Researcher: A tyrosine on one strand of this target, a DUF2922 domain-containing protein from Abiotrophia, meets the backbone of our antibody's CDR-H3 loop.
The target sequence is MTNLYYFEELPEEAQKMAVAFFQDQMRDDPVGYDLSQAEAEIMAGHYLLDVCGHPVLHISDHKKRTAPVALGRKS
The starting Fv, heavy chain (HC) then light chain (LC), is VH: DVQLQESGPGLVKPSQSLSLTCTVTGYYIKKNYYWNWIRQFPGNELEWMGYIDYDGDTNYNPSLKSRISITRDTSKNQFFLQLNPVTTEDTATYYCARLNIYFGIFFYWGQGTLVTVSA VL: DIKMTQSPSLMSASPGEKVTMTCSASSSIHAVYWYQQKPRSSPKPWIYLTPLLASGVPARFSGSGSGTSYSLTISSMEAEDAATYYCQQRHNGIITFGAGTKLEIK

This is the structural model for those sequences.
Amino acid sequence: MTNLYYFEELPEEAQKMAVAFFQDQMRDDPVGYDLSQAEAEIMAGHYLLDVCGHPVLHISDHKKRTAPVALGRKS
Amino acid sequence: DVQLQESGPGLVKPSQSLSLTCTVTGYYIKKNYYWNWIRQFPGNELEWMGYIDYDGDTNYNPSLKSRISITRDTSKNQFFLQLNPVTTEDTATYYCARLNIYFGIFFYWGQGTLVTVSA
Amino acid sequence: DIKMTQSPSLMSASPGEKVTMTCSASSSIHAVYWYQQKPRSSPKPWIYLTPLLASGVPARFSGSGSGTSYSLTISSMEAEDAATYYCQQRHNGIITFGAGTKLEIK
Repeated sequence: MTNLYYFEELPEEAQKMAVAFFQDQMRDDPVGYDLSQAEAEIMAGHYLLDVCGHPVLHISDHKKRTAPVALGRKS
Repeated sequence: DVQLQESGPGLVKPSQSLSLTCTVTGYYIKKNYYWNWIRQFPGNELEWMGYIDYDGDTNYNPSLKSRISITRDTSKNQFFLQLNPVTTEDTATYYCARLNIYFGIFFYWGQGTLVTVSA
Repeated sequence: DIKMTQSPSLMSASPGEKVTMTCSASSSIHAVYWYQQKPRSSPKPWIYLTPLLASGVPARFSGSGSGTSYSLTISSMEAEDAATYYCQQRHNGIITFGAGTKLEIK
């Protein structure tokens, strides 16, 4: 099972990878323009990400499961 | 550069099937994105109907699930809406639209086609 | 299924006025999306992921909110801003729209 993280839970290096991912997506979409650091961080905050900072699932699409704590925030 | 265009009959009788085509130019529908149908009623209310994604998987509005089918023909770069049976309450302007899953918004819309369901 | 309630249904503003319209969700959601629509045109993407402006949207527009309450604000009304604005959400793969706020210039 791949562990999923909120952006703010990731180490700095994985956060940088997440930001770069969203900036690259904007460059690949003809409507988009270069995202700023701050804009890419806002986008990343809407995803659950793997340990490397790659987005796996939008938080709006996350179905609740009786899942291990690692799939979500600690409470 | 990317364009979506709806086509199909503008008049359909109640109890029959509504069939629409979205023709996509400037992008292959098999490559990426979610290919959606959205309708707008005469009172201007918008309703998301469903999508077919780049892998051919579908997702439908639960309120329509018994009547809707979305399919595609990747060789013609088209995707289709079928709604059966229809009533006069299905009179609306029908749009096709592309969703970028990471941005979460419909950046590209067709021009819309009015379908009137009338006896 | 999440209901989106927009208010007001209709409003007017003079040039230069600050405009605020709201979009309320029947249960907590994570983001809201806004579209601008003018007569005889398809909706245009306007604001996404709550505060982010779509390409070409004037800086006088802003989006905010969290949980069940979200807003679109125009800091200073201009004539070309007269349009209908729709909010949208997505939750568990299901997309719903608000009924729209029609904004007229006075």

Modeller: That is target Tyr47. Numbering runs sequentially along each chain, and residues without HC or LC are the target's. All structures and binding effects here come from calculation rather than experiment.

Researcher: What does HC Y102W do?

Modeller: Predicted binding is unchanged. HC Tyr102 rests against Phe21, Phe22, Gln25, Tyr47 and Pro55, with a backbone hydrogen bond to Tyr47. Tryptophan keeps all this and reaches Leu71 and Gly72, to no evident benefit. The starting design stays.

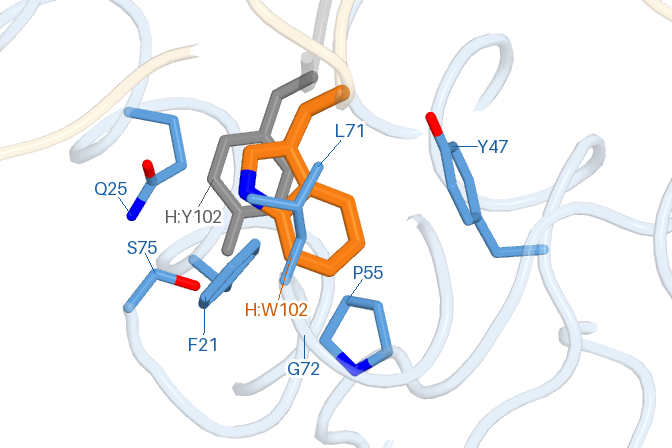
HC Y102W near target Phe21, Tyr47 and Pro55, with the old side chain gray, the new one orange and target residues blue. Each close-up shows one of several predicted models, with close polar atoms joined by dashes; the text counts only contacts that most of the models share.

Researcher: And HC Y102R/LC R90K?

Modeller: This variant scores below the start, and its placement is too uncertain to read contacts. Arginine may put charge into a largely nonpolar patch, or lysine may not reproduce the salt bridge from LC Arg90 to Asp61. The pair is dropped.

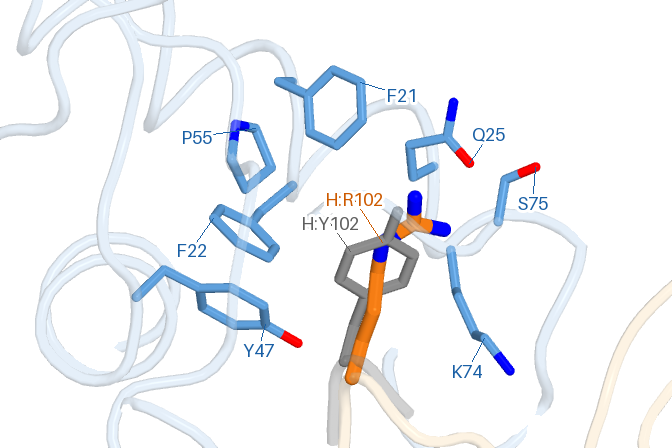
HC Y102R near target Phe21, Phe22 and Tyr47.

Researcher: How does HC F107L/LC N92Y fare?

Modeller: It is predicted to be tolerated, without being adopted. HC Leu107 retains the phenylalanine's contact with Val31. In CDR-L3, LC Tyr92 trades a backbone hydrogen bond with Ser60 for one to Asp61 and lies along Asp61, Lys63 and Lys64.

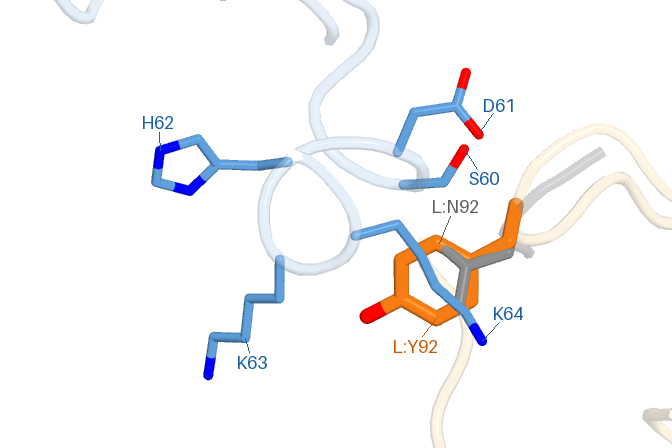
LC N92Y near target Asp61, Lys63 and Lys64.

Researcher: What about LC A31Y?

Modeller: The calculation strongly disfavors it, so alanine stays. LC Ala31, in CDR-L1, only grazes His46, and the variant has no dependable bound model. A bulky ring probably lacks room there.

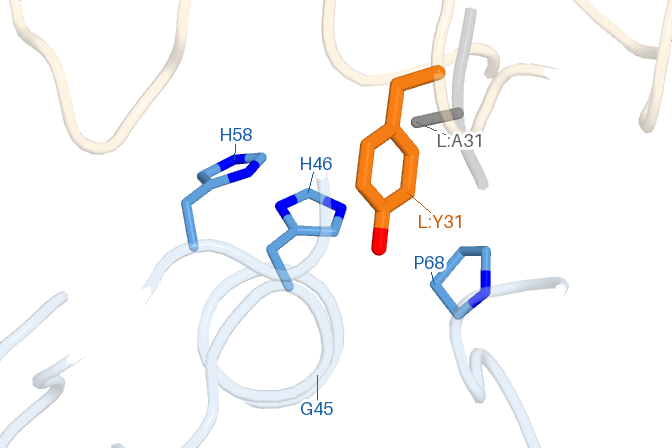
LC A31Y near target Gly45, His46 and His58.

Researcher: What happens with HC Y102A/F107L?

Modeller: It scores level with the start and is set aside. HC Ala102 loses the ring's contacts but keeps the backbone bond to Tyr47, while HC Leu107 shifts from Val31 to Asp29. That suggests the ring at HC 102 is dispensable, however extensive its contacts look.

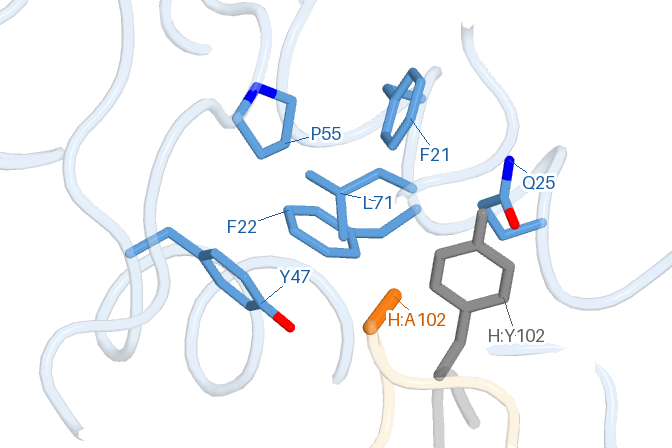
HC Y102A near target Phe21, Phe22 and Tyr47.

Researcher: And HC I101L/LC L49F?

Modeller: By the model, this is about as likely to bind, so neither is kept. HC Leu101 merely brushes Tyr47, where isoleucine made a backbone hydrogen bond. In CDR-L2, LC Phe49 covers Met43 and His46 as leucine did.

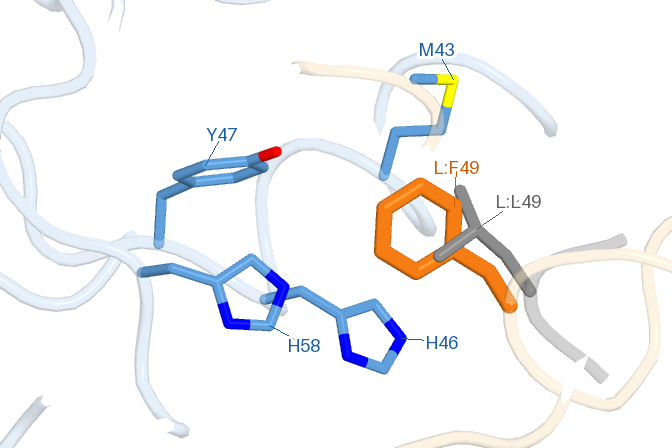
LC L49F near target Met43 and His46.

Researcher: What comes of HC F103L/LC Y33F?

Modeller: Predicted binding is reduced, with no reliable arrangement of the complex, and the pair is rejected. HC Phe103 sits against Gln25, Met26 and Met43, and leucine may cover these methionines less well than a ring. But LC Tyr33, at the fringe of His58, also loses its hydroxyl, so either could be responsible.

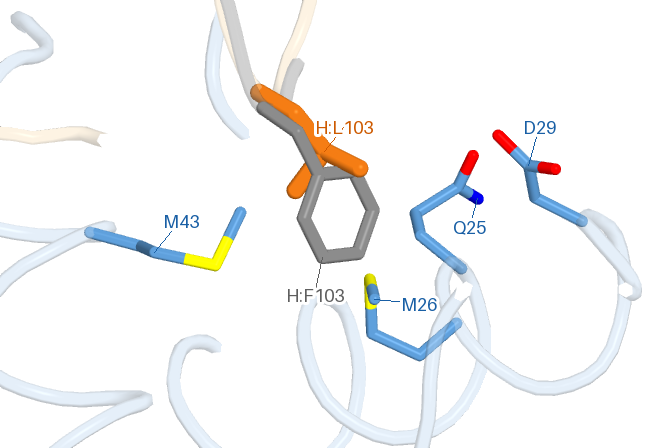
HC F103L near target Gln25, Met26 and Met43.

Researcher: How about HC Y102W/G104R?

Modeller: This is predicted to be advantageous and becomes the best design so far. HC Trp102 keeps the tyrosine's contacts. HC Gly104 had no lasting contact, whereas arginine lies against His58, hydrogen-bonds to Ser60 and forms a salt bridge with Asp61. Since HC Y102W alone made no difference, the gain likely comes from this long, positive side chain reaching the acid.

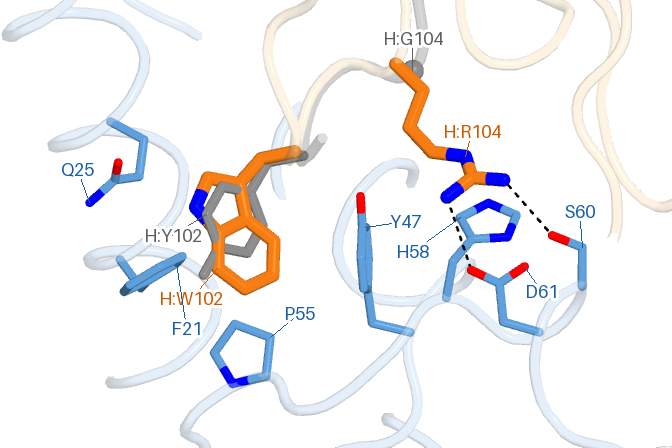
HC Y102W/G104R near target Tyr47, His58, Ser60 and Asp61.

Researcher: On that background, what does LC S55E/N92P do?

Modeller: It scores alongside the best design so far and is not carried forward. LC Glu55 adds Val31 to the serine's contact with target Tyr33. LC Pro92 gives up a backbone hydrogen bond to Asp61 but leans on Asp61 and Lys64.

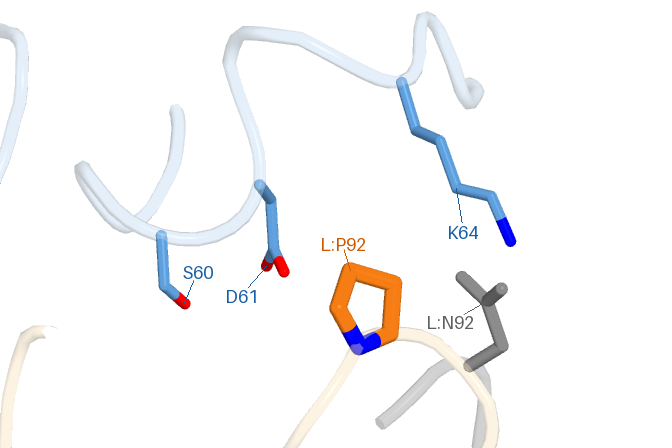
LC N92P near target Ser60, Asp61 and Lys64.

Researcher: And LC L53R?

Modeller: The calculation is indifferent, so leucine remains. Both side chains only skim target Tyr33, and the added charge finds no partner on the target.

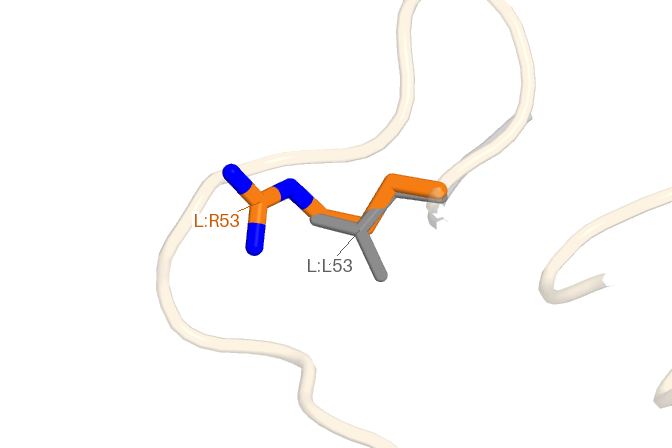
LC L53R, with no target residue close enough to draw.

Researcher: What about LC I94V?

Modeller: Predicted binding is unchanged, and isoleucine stays. Neither residue makes a persistent target contact, so trimming a methyl group plausibly matters little.

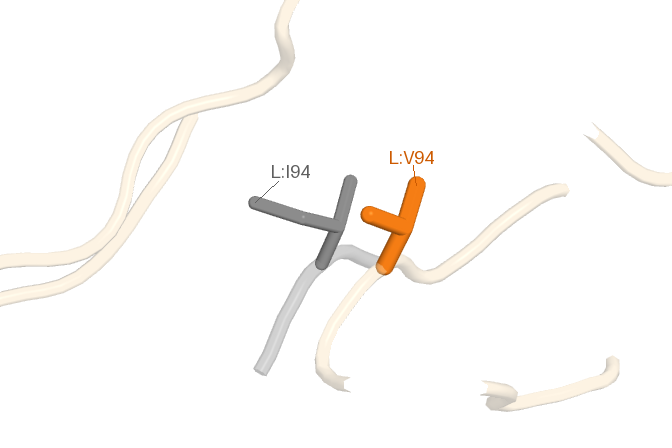
LC I94V, with no target residue within drawing range.

Researcher: How does LC H91T fare?

Modeller: It scores above the best design so far and takes its place. The contacts do not explain why: histidine and threonine alike only graze Ser60 and Asp61, and HC Arg104 even loses its hydrogen bond to Ser60.

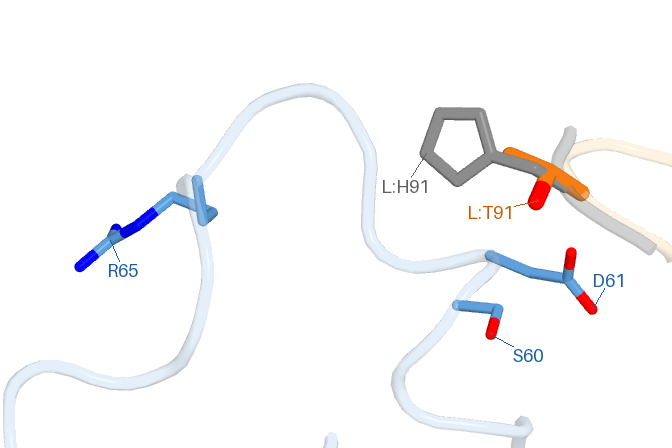
LC H91T near target Ser60, Asp61 and Arg65.

Researcher: What happens with HC R104N/LC L52Y?

Modeller: It is predicted to be severely damaging and is discarded. The shorter, neutral HC Asn104 loses both His58 and the Asp61 salt bridge. LC Tyr52 keeps the leucine's contact with Ile42 but loses Glu39, and hydrogen bonds from LC Tyr48 and LC Leu53 to target Tyr33 disappear. This fits a role for the arginine, though the mutations cannot be separated.

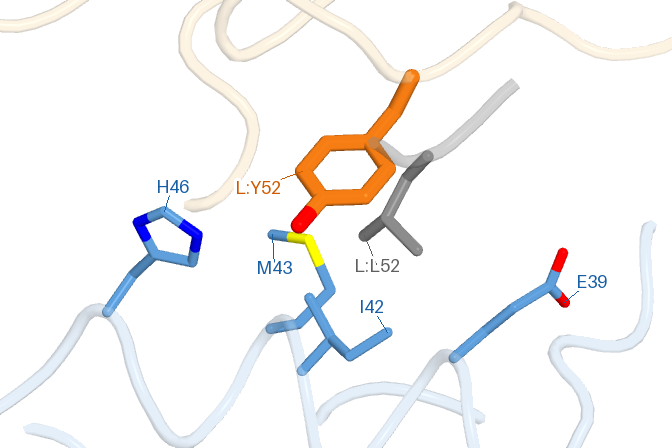
LC L52Y near target Glu39, Ile42 and Met43.

Researcher: And HC F103Y/LC G93R?

Modeller: The pair is predicted to be tolerated, but is not kept. HC Tyr103 preserves the ring's contacts with Gln25, Met26 and Met43 and adds a hydrogen bond to the Phe22 backbone. LC Arg93 bonds to Asp61 through its backbone, where glycine hardly reached, but forms no salt bridge.

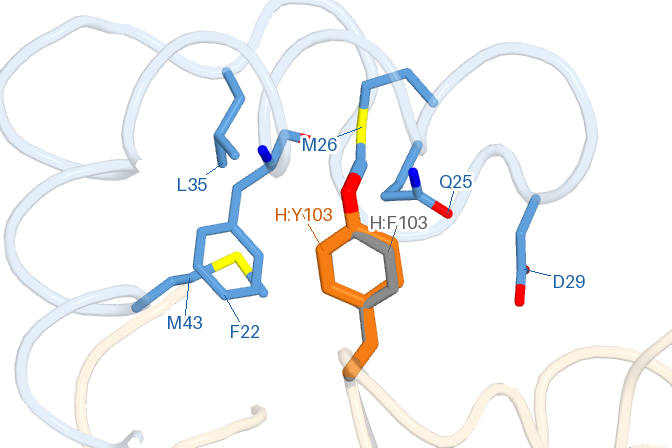
HC F103Y near target Phe22, Gln25, Met26 and Met43.

Researcher: What does LC L53I do?

Modeller: It scores about the same, so leucine is retained. The backbone hydrogen bond from LC Leu53 to target Tyr33 goes, and isoleucine makes no regular contact, suggesting that this bond contributes little.

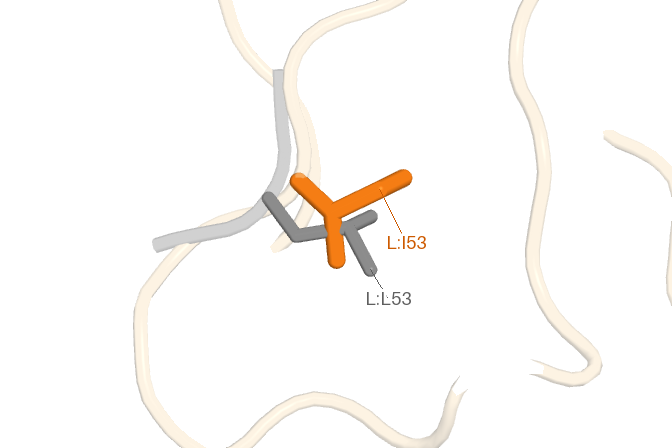
LC L53I, with no target residue near enough to show.

Researcher: How about HC Y33I/LC A54Y?

Modeller: This variant is more likely to bind, by the model, and both mutations are kept. HC Tyr33 skirted Asp28 and Asp29, and isoleucine only skirts Asp29. LC Ala54 hardly met target Tyr33, whereas the new ring settles against Val31. Elsewhere, HC Arg98 gains Pro30, HC Phe107 gains Met26 and LC Tyr48 gains Met43, although LC Arg90 loses its salt bridge to Asp61. Better coverage of nonpolar surface may explain the gain, but neither mutation is tested alone.

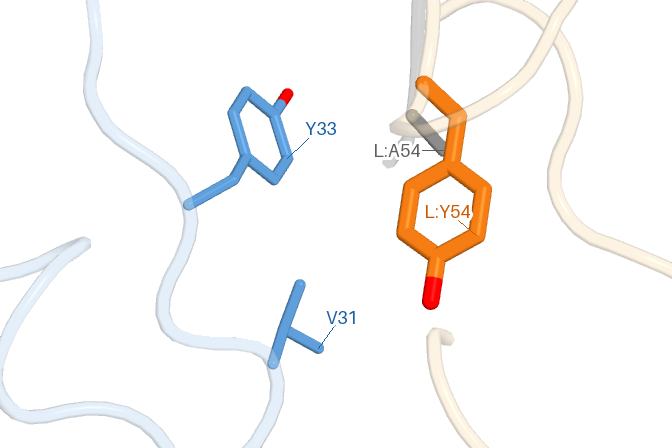
LC A54Y near target Val31 and Tyr33.

Researcher: Which design is best overall?

Modeller: The one carrying HC Y33I/Y102W/G104R and LC A54Y/H91T. It scores far above the start, with a confidently predicted interface.
Its sequence is VH: DVQLQESGPGLVKPSQSLSLTCTVTGYYIKKNIYWNWIRQFPGNELEWMGYIDYDGDTNYNPSLKSRISITRDTSKNQFFLQLNPVTTEDTATYYCARLNIWFRIFFYWGQGTLVTVSA VL: DIKMTQSPSLMSASPGEKVTMTCSASSSIHAVYWYQQKPRSSPKPWIYLTPLLYSGVPARFSGSGSGTSYSLTISSMEAEDAATYYCQQRTNGIITFGAGTKLEIK

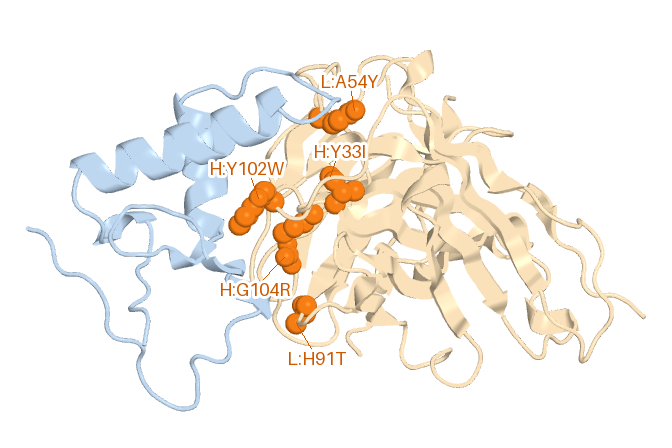
The whole final complex, with the target pale blue, the binder pale orange and side chains that differ from the start as orange spheres.

Researcher: So what does this target want from a binder?

Modeller: The predictions favor a long, positive side chain at HC 104, reaching past His58 to Asp61, and an aromatic ring at HC 103 against Met26 and Met43. HC 102 keeps its backbone bond to Tyr47 with tyrosine, tryptophan or alanine.

Around that center, the favored design pairs HC Lys30 with Asp28 and HC Arg98 with Asp29, and covers Pro30 and Val31 with rings, including HC Tyr108 and LC Tyr54. LC Leu49 and LC Leu52 supply nonpolar side chains for the helical surface around Ile42 and Met43. Threonine is preferred to histidine at LC 91, for unclear reasons.

The clearest thing to avoid is a bulky ring at LC 31. Arginine at HC 102, leucine at HC 103, asparagine at HC 104 and tyrosine at LC 52 are also suspect, though each appears only in a disfavored pair. Extra contacts alone often leave predicted binding unchanged.